# Replacements in a nanobody directed at a Thermus response regulator

The target was a response regulator from Thermus, possibly a single domain of it. The nanobody's site spanned a helix, an adjacent strand and nearby loops.

Target sequence: MRWAWVVDDSPERYEVLGLFLQSRWGVEAVRFSPEVPEDFGEAWVVSLDYHLAGCTALEALKRLPPERLAGRLYVVHSTAGLEATLLEDWLRKQGLEVIRYPYTLIRMEVRPKRRLGRSGPVQPPG

Starting nanobody: QVQLQESGGGLVQPGGSLRLSCAASGTVNPGYTQGWYRQAPGKERELVASINTNMLIMYAESVEGRFTISRDNVKNTLYLQMNSLKPEDTAMYYCRDELFNSWGQGTQVTVSS

The predicted pose of the binder on its target:
């Protein structure tokens, strides 16, 4: 199964990021987390924000063994220009395949699927 | 419009299994995302798993490899198979239909030794 990992502490972004990764690389499933996990497992693609709760993605990735980073594509989806460049550059220096694709551009490319039958504003139970 | 009814919650020992069901009635064929959320006491509601448009499946890392989401389009029922349950999985579980912004009433899952 082709799956990806999305690292972002903004849960509202997960579906848009997942649909983008599916459209571009045929991803069939997504794991998501608000932090960099200890291991991305067999993920074909990892999509990263820079600023996460408690730390940056760069800080977290530097703590991982290099072998756990190898063998996949990295997408830097952060909109913070300087920070995205720092993360992208560091990943390239590790010999990893990386592209930069800011979330604002991703959102513009991904169109909502089948939002038929209108309902009111989001209202959680109780 | 769609109405959602969850079932299948209960008390289970750590390591046990439960299967949650969410029966949907009303309009059921628009392309839409359906998902399971959970809320533990004192915490915000969090997404657990979803089936998105184009049949993309999404899981929170915290349930990865233990939970399986599926959908029966004949019965209009969303399922969450929960295996290897941990005390941290204790929460009220809700199903959601994002097209209509509809929520079920919730079903309690309690994992205790």
């Amino acid at each position: 199964m082709r799956w990806a990992w999305v690292v972002d502490d903004s849960p509202e972004r997960y579906e848009v990021l997942g649909l983008f990764l599916q459209s571009r690389w045929g991803v069939e499933a997504v794991r998501f987390s608000p932090e960099v996990p200890e291991d991305f497992g067999e993920a074909w693609v990892v999509s990263l924000d820079y600023h996460l709760a408690g730390c940056t993605a760069l800080e977290a990735l530097k703590r991982l063994p290099p072998e756990r980073l190898a063998g996949r594509l990295y997408v830097v989806h952060s909109t913070a220009g300087l920070e995205a460049t720092l993360l992208e550059d560091w990943l390239r220096k590790q010999g990893l395949e990386v592209i930069r694709y800011p979330y604002t551009l991703i959102r513009m490319e991904v169109r909502p699927k089948r939002r038929l039958g209108r309902s009111g504003p989001v209202q959680p139970p109780g | 419009q769609v109405q959602l009814q969850e079932s299948g919650g209960g008390l289970v020992q750590p390591g046990g299994s439960l299967r949650l069901s969410c029966a949907a009635s009303g309009t059921v064929n628009p392309g839409y995302t359906q998902g399971w959320y959970r809320q533990a006491p004192g915490k915000e509601r969090e997404l657990v798993a979803s089936i998105n448009t184009n049949m993309l499946i999404m899981y929170a890392e915290s349930v990865e490899g233990r939970f399986t989401i599926s959908r029966d389009n004949v019965k209009n029922t969303l399922y969450l198979q929960m295996n290897s349950l941990k005390p941290e999985d204790t929460a009220m579980y809700y199903c959601r239909d994002e097209l209509f912004n509809s929520w079920g009433q919730g079903t309690q899952v309690t994992v205790s030794s």

All structures were predicted, and effects on binding were computed from them rather than measured. Numbering is sequential along each chain, with no antibody scheme.

Initially, binder I57, Y59 and E61 made backbone hydrogen bonds along target E28, V30 and F32, while binder L56 and M58 lay between that segment and the helix. Each variant was made from, and compared with, the best design so far, termed the reference.

## Variant 1: Y to F at position 32, M to I at 58, L to E at 99

Binder Y32 (CDR1) had no steady contact, M58 (CDR2) lay against target Y14, E15, V30 and F32, and L99 (CDR3) met target R115 and L116. The replacements were predicted to destabilize the complex greatly. No reliable binding pose emerged, leaving the cause unclear.

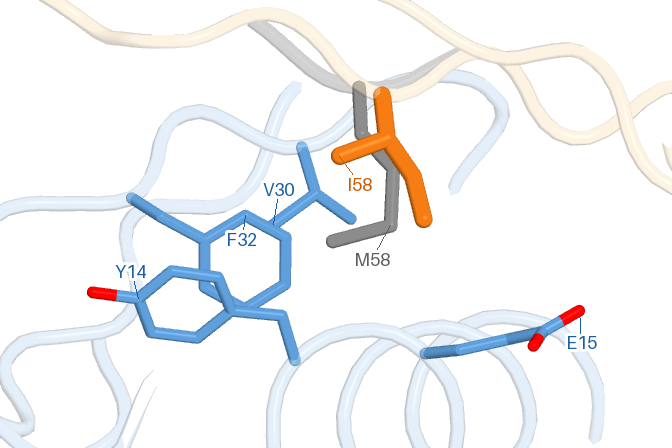
M to I at position 58, with the old side chain gray, the new one orange, and target Y14, E15, V30 and F32 blue. These views use one predicted model apiece and draw its polar contacts as dashes; only those that persist from model to model count as bonds in the text.

## Variant 2: Y to F at position 32, I to L at 57, L to E at 99

Binder I57 (CDR2) had backbone bonds to target E28 and V30; Y32 and L99 sat as before. Predicted to stabilize the complex, this variant became the reference. L57 kept those bonds and added packing against target M1 and A29, a plausible source of the gain, while binder F32 and E99 lacked steady contacts. As variant 1 shared those two replacements, its likeliest problem was I58.

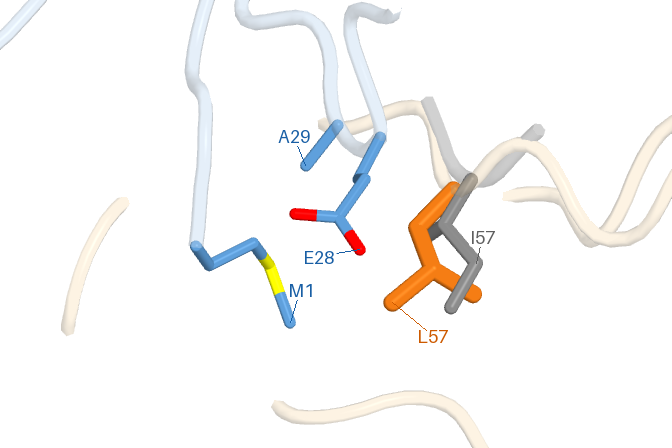
I to L at position 57, beside target M1, E28 and A29.

## Variant 3: M to I at position 58, E to W at 98, F to T at 100

Binder M58 bridged helix and strand; in CDR3, E98 lay near the like-charged target E15, and F100 had no steady partner. Strong destabilization was predicted, without a dependable pose. Removing the charge conflict was apparently insufficient in this combination.

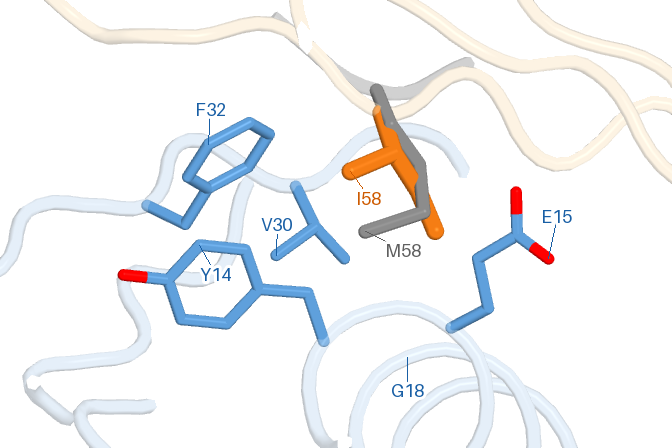
M to I at position 58, with target Y14, E15, G18, V30 and F32.

## Variant 4: T to L at position 33, M to I at 58, E to W at 98

All three original residues adjoined target E15: binder T33 (CDR1) hydrogen-bonded to it, M58 packed against it and E98 brought a like charge near. The complex was predicted to be far less stable, and the binder could not be placed reliably. I58 was again a suspect, as was the loss of threonine's hydroxyl.

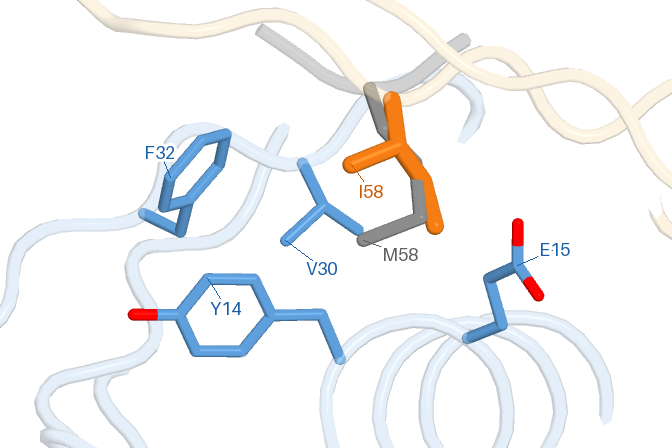
M to I at position 58, near target Y14, E15, V30 and F32.

## Variant 5: N to G at position 29, E to W at 98

Binder N29 (CDR1) grazed target R118, and E98 sat near target E15. This pair was predicted to destabilize the complex. G29 had no steady contact and W98 only brushed target E15 and V122, although binder N101 gained packing on V122. The tryptophan perhaps buried too little surface, or glycine loosened CDR1.

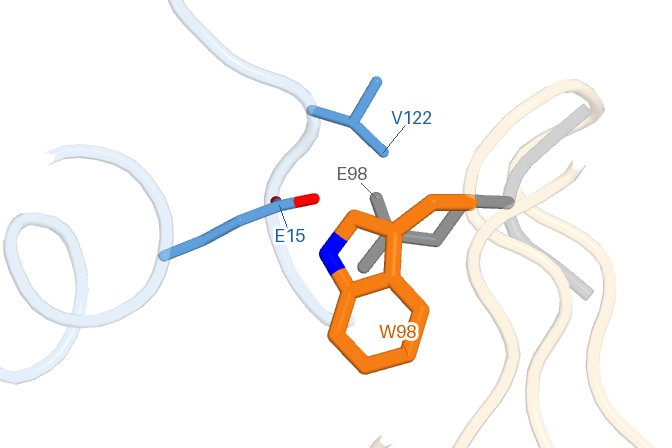
E to W at position 98, with target E15 and V122.

## Variant 6: L to M at position 56, Y to V at 59

In CDR2, binder L56 touched target G18, L19, Q22 and V27 through V30, while Y59 packed against target W3 alongside its backbone bonds. Modelling indicated a large destabilization. The pose shifted, M56 retained only target G18, Q22 and V30, and V59 kept its backbone bonds but lost W3. Neighboring contacts also disappeared, suggesting that flexible methionine and smaller valine supported CDR2 poorly.

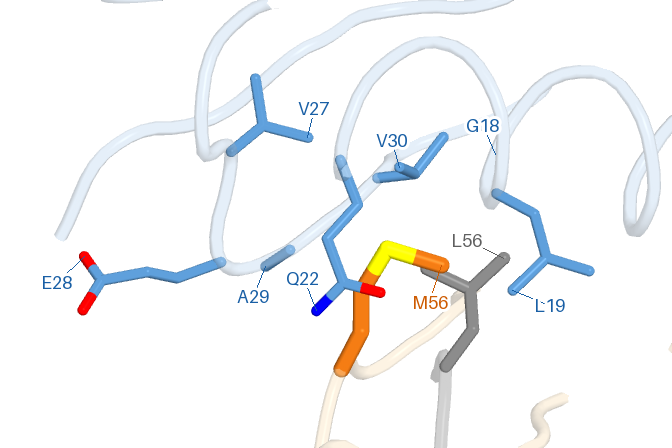
L to M at position 56, among target G18, L19, Q22 and V27 through V30.

## Variant 7: M to I at position 58, F to T at 100

Binder M58 covered target Y14, E15, V30 and F32, whereas F100 had no regular contact. The pair was predicted to destabilize the complex severely and yielded no credible pose. Isoleucine, branched near the backbone, probably suited this reference less well than the longer methionine.

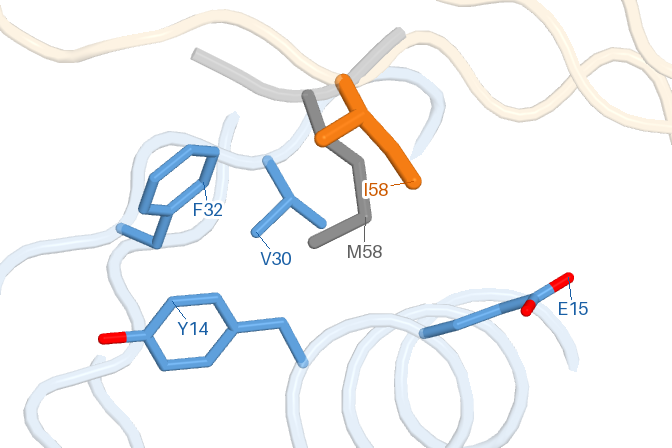
M to I at position 58, facing target Y14, E15, V30 and F32.

## Variant 8: Q to L at position 34, E to W at 98

Binder Q34 (CDR1) had no steady contact, and E98 still faced target E15. Stabilization was predicted, and both replacements were carried forward. In a shifted pose, W98 packed against target E15, V16, L19 and P112. Binder F32 reached target L19, binder L47 reached target Y14, and binder Y37 replaced T33 as a hydrogen-bond partner of E15. Exchanging a repulsive charge for aromatic packing likely helped; given variant 5, L34 may have assisted indirectly.

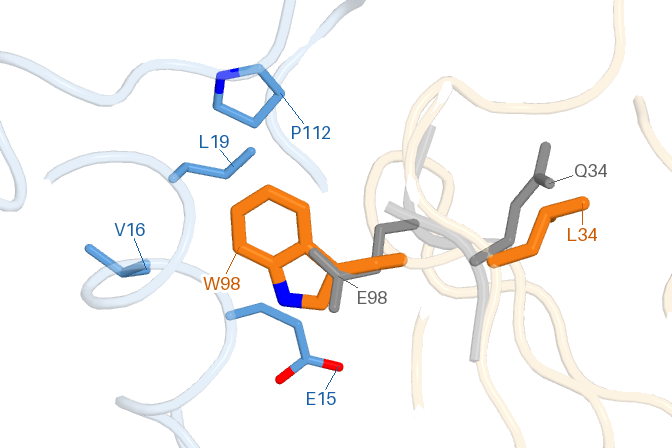
E to W at position 98 and Q to L at 34, with target E15, V16, L19 and P112, the old binder overlaid on the new pose.

## Variant 9: N to L at position 52, N to Q at 54, F to M at 100

Binder N52 and N54 (CDR2) hydrogen-bonded with target Q22, the latter through a backbone bond; F100 remained unengaged. The computed effect was destabilizing. L52 packed against target E15 and L19, Q54 disengaged, and M100 skimmed target R114, R115 and R118. A new bond from binder T53 to Q22 apparently did not offset the lost bonds and reduced packing elsewhere.

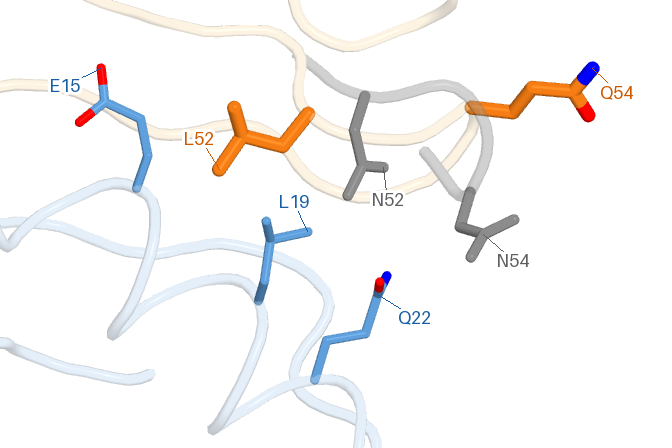
N to L at position 52 and N to Q at 54, with target E15, L19 and Q22.

## Variant 10: T to L at position 33, M to I at 58, F to T at 100

Binder T33 now only grazed target E15, M58 contacted target Y14, E15, G18, V30 and F32, and F100 had no steady partner. The combination was predicted to stabilize the complex and became the reference. L33 packed against target E15 and L19, I58 retained target E15, V30 and F32, and T100 stayed unengaged. Binder S50 gained packing on E15, and binder R96 formed a salt bridge with it. Better enclosure of this glutamate may explain the gain, and the earlier pose shift may have accommodated I58.

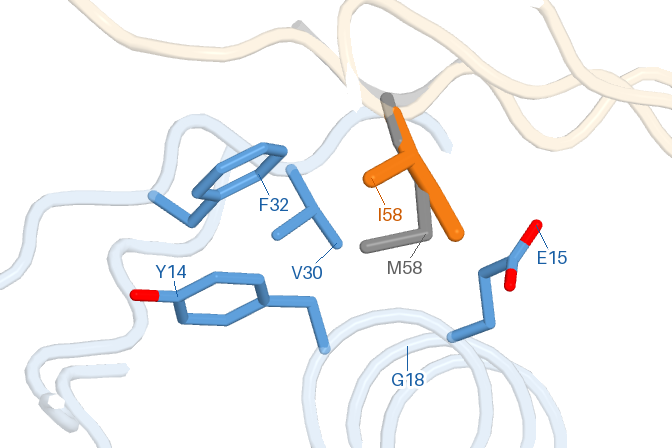
M to I at position 58, amid target Y14, E15, G18, V30 and F32.

## Variant 11: L to F at position 33, D to Y at 97, T to G at 100

Binder L33 rested on target E15 and L19, while D97 and T100 (CDR3) lacked steady contacts. A less stable complex was predicted. F33 kept the same partners and Y97 and G100 found none, but binder N52 and N54 lost their bonds to target Q22. The larger ring possibly displaced CDR2.

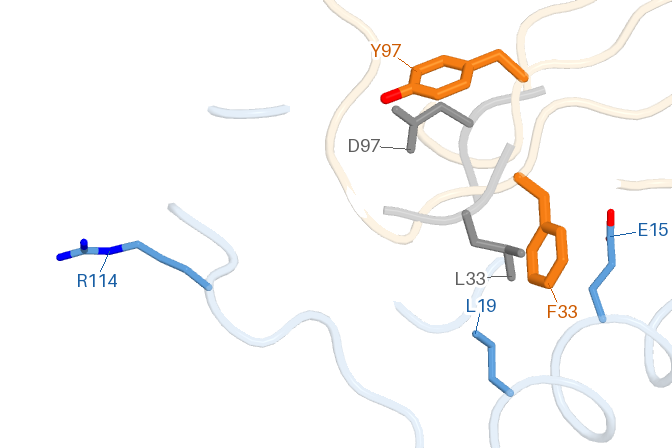
L to F at position 33 and D to Y at 97, with target E15, L19 and R114.

## Variant 12: L to I at position 33, S to N at 50, N to S at 54

Binder L33 packed against the helix, S50 (CDR2) hydrogen-bonded to target E15, and N54 bonded with target Q22. These replacements were predicted to be highly destabilizing. No trustworthy pose remained, though crowding around E15 was one possible cause.

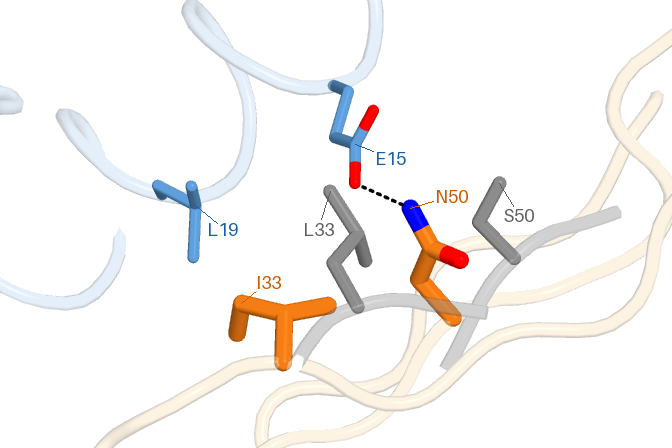
L to I at position 33 and S to N at 50, with target E15 and L19.

## Variant 13: G to F at position 35, L to W at 56

Binder G35 (CDR1) lightly contacted target E15, and L56 sat against target G18, L19 and Q22. Predicted stability fell sharply, with no dependable pose. Either aromatic side chain may have been too bulky beside the helix.

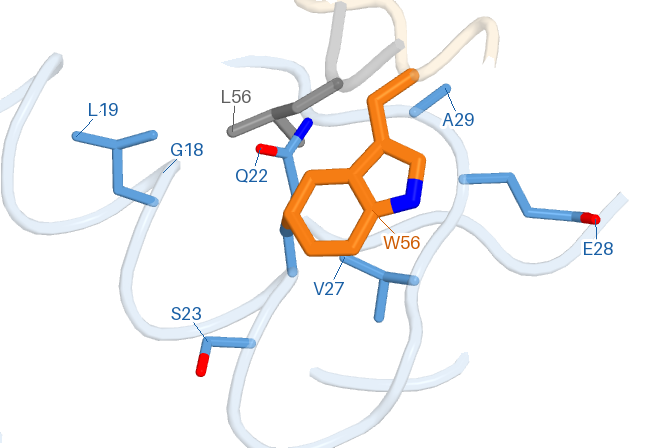
L to W at position 56, with target residues including G18, L19 and Q22.

## Variant 14: I to H at position 58, R to Y at 96

Binder I58 touched target E15, V30 and F32, and R96 (CDR3) paired with the charge of E15. The variant was predicted to destabilize the complex greatly, leaving its placement uncertain. Losing the positive charge and setting polar histidine on a hydrophobic patch could both have contributed.

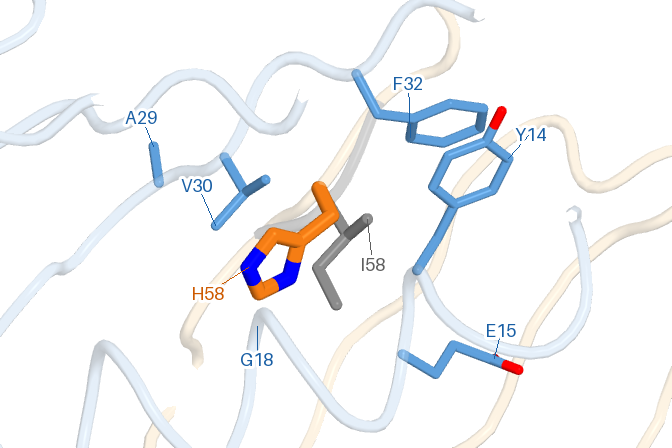
I to H at position 58, overlaid on the reference pose, with target residues including E15, V30 and F32.

## Variant 15: T to Q at position 27, L to H at 56, E to Q at 99

Binder T27 (CDR1) had no steady contact, and L56 lay on the helix. E99 now packed against target P112 and K113, hydrogen-bonding to the latter's backbone. Severe destabilization was computed, without a reliable pose. Histidine perhaps matched leucine's niche poorly, although its effect was not isolated.

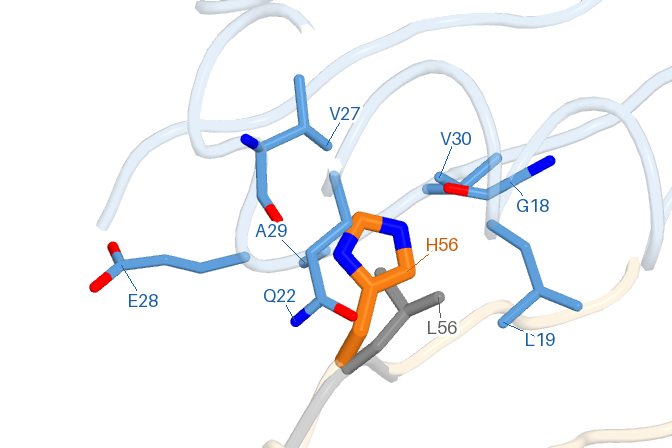
L to H at position 56, overlaid on the reference pose, with target residues including G18, L19 and Q22.

## Variant 16: L to I at position 56, Y to H at 59, R to K at 96

Binder L56 contacted the helix, Y59 made backbone bonds with target V30 and F32, and R96 salt-bridged target E15. The set was predicted to destabilize the complex strongly, and new contacts could not be assigned. Preserving hydrophobicity at 56 and charge at 96 was insufficient, suggesting that shape, or the tyrosine, mattered.

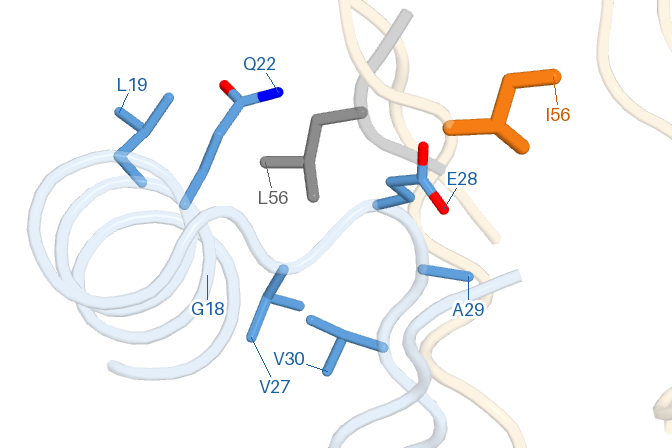
L to I at position 56, superimposed on the reference pose, with target residues including G18, L19 and Q22.

## Variant 17: N to F at position 29, N to S at 52, I to M at 58

Binder N29 was unengaged, N52 hydrogen-bonded to target Q22, and I58 met target E15, V30 and F32. The prediction was for a destabilized complex. M58 regained target Y14 and G18, but F29 found no partner and S52 only brushed target L19 and Q22. Losing the Q22 bond, and that from binder E99 to target K113, probably outweighed the added packing.

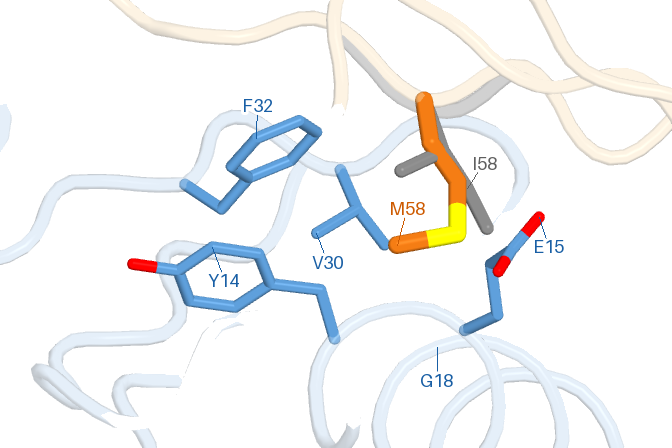
I to M at position 58, with target Y14, E15, G18, V30 and F32.

## Variant 18: T to I at position 27, N to F at 54, D to T at 97

Of these binder residues, only N54 had a steady contact, its backbone bond with target Q22. The variant was modelled as far less stable in complex and lacked a convincing pose. Contacts did not explain this, though phenylalanine may have distorted the CDR2 turn.

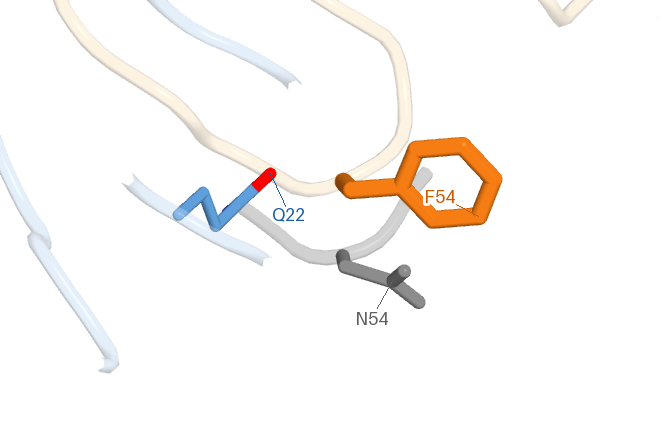
N to F at position 54, beside target Q22.

## Final design and target preferences

Variant 10 was best overall, with a predicted complex far more stable than the starting one and a confidently modelled interface. Its new residues were F32, L33, L34, L57, I58, W98, E99 and T100.

Final nanobody: QVQLQESGGGLVQPGGSLRLSCAASGTVNPGFLLGWYRQAPGKERELVASINTNMLLIYAESVEGRFTISRDNVKNTLYLQMNSLKPEDTAMYYCRDWETNSWGQGTQVTVSS

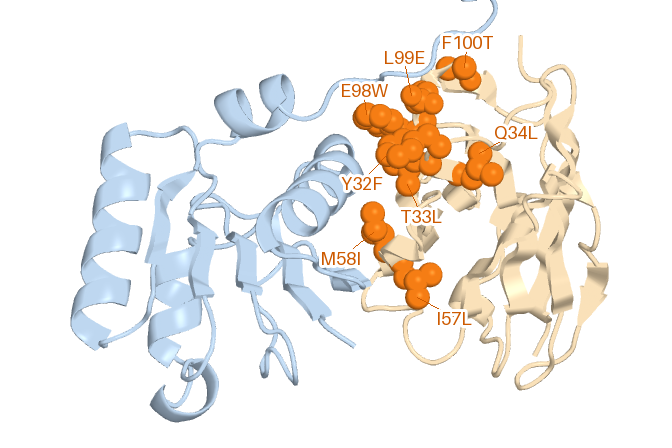
The final complex, with the target pale blue, the binder pale orange and side chains differing from the start as orange spheres.

The predictions favored backbone pairing of binder positions 57, 59 and 61 with target E28, V30 and F32, supported by hydrophobic binder L47 and I58 and a salt bridge from binder E64 to target R31. On the helix, they favored nonpolar binder F32, L33, L56 and W98 around target L19. Polar target residues were best met by polar partners: binder Y37, S50 and positively charged R96 for E15, binder N52 and N54 for Q22, and binder E99 for the K113 backbone.

They disfavored combinations that replaced binder L56 or R96, enlarged G35 or S50, or broke the bonds to target Q22. Binder I58 and W98 were favored only in designs containing L34. Because replacements always came in groups, preferences at individual positions remained inferences.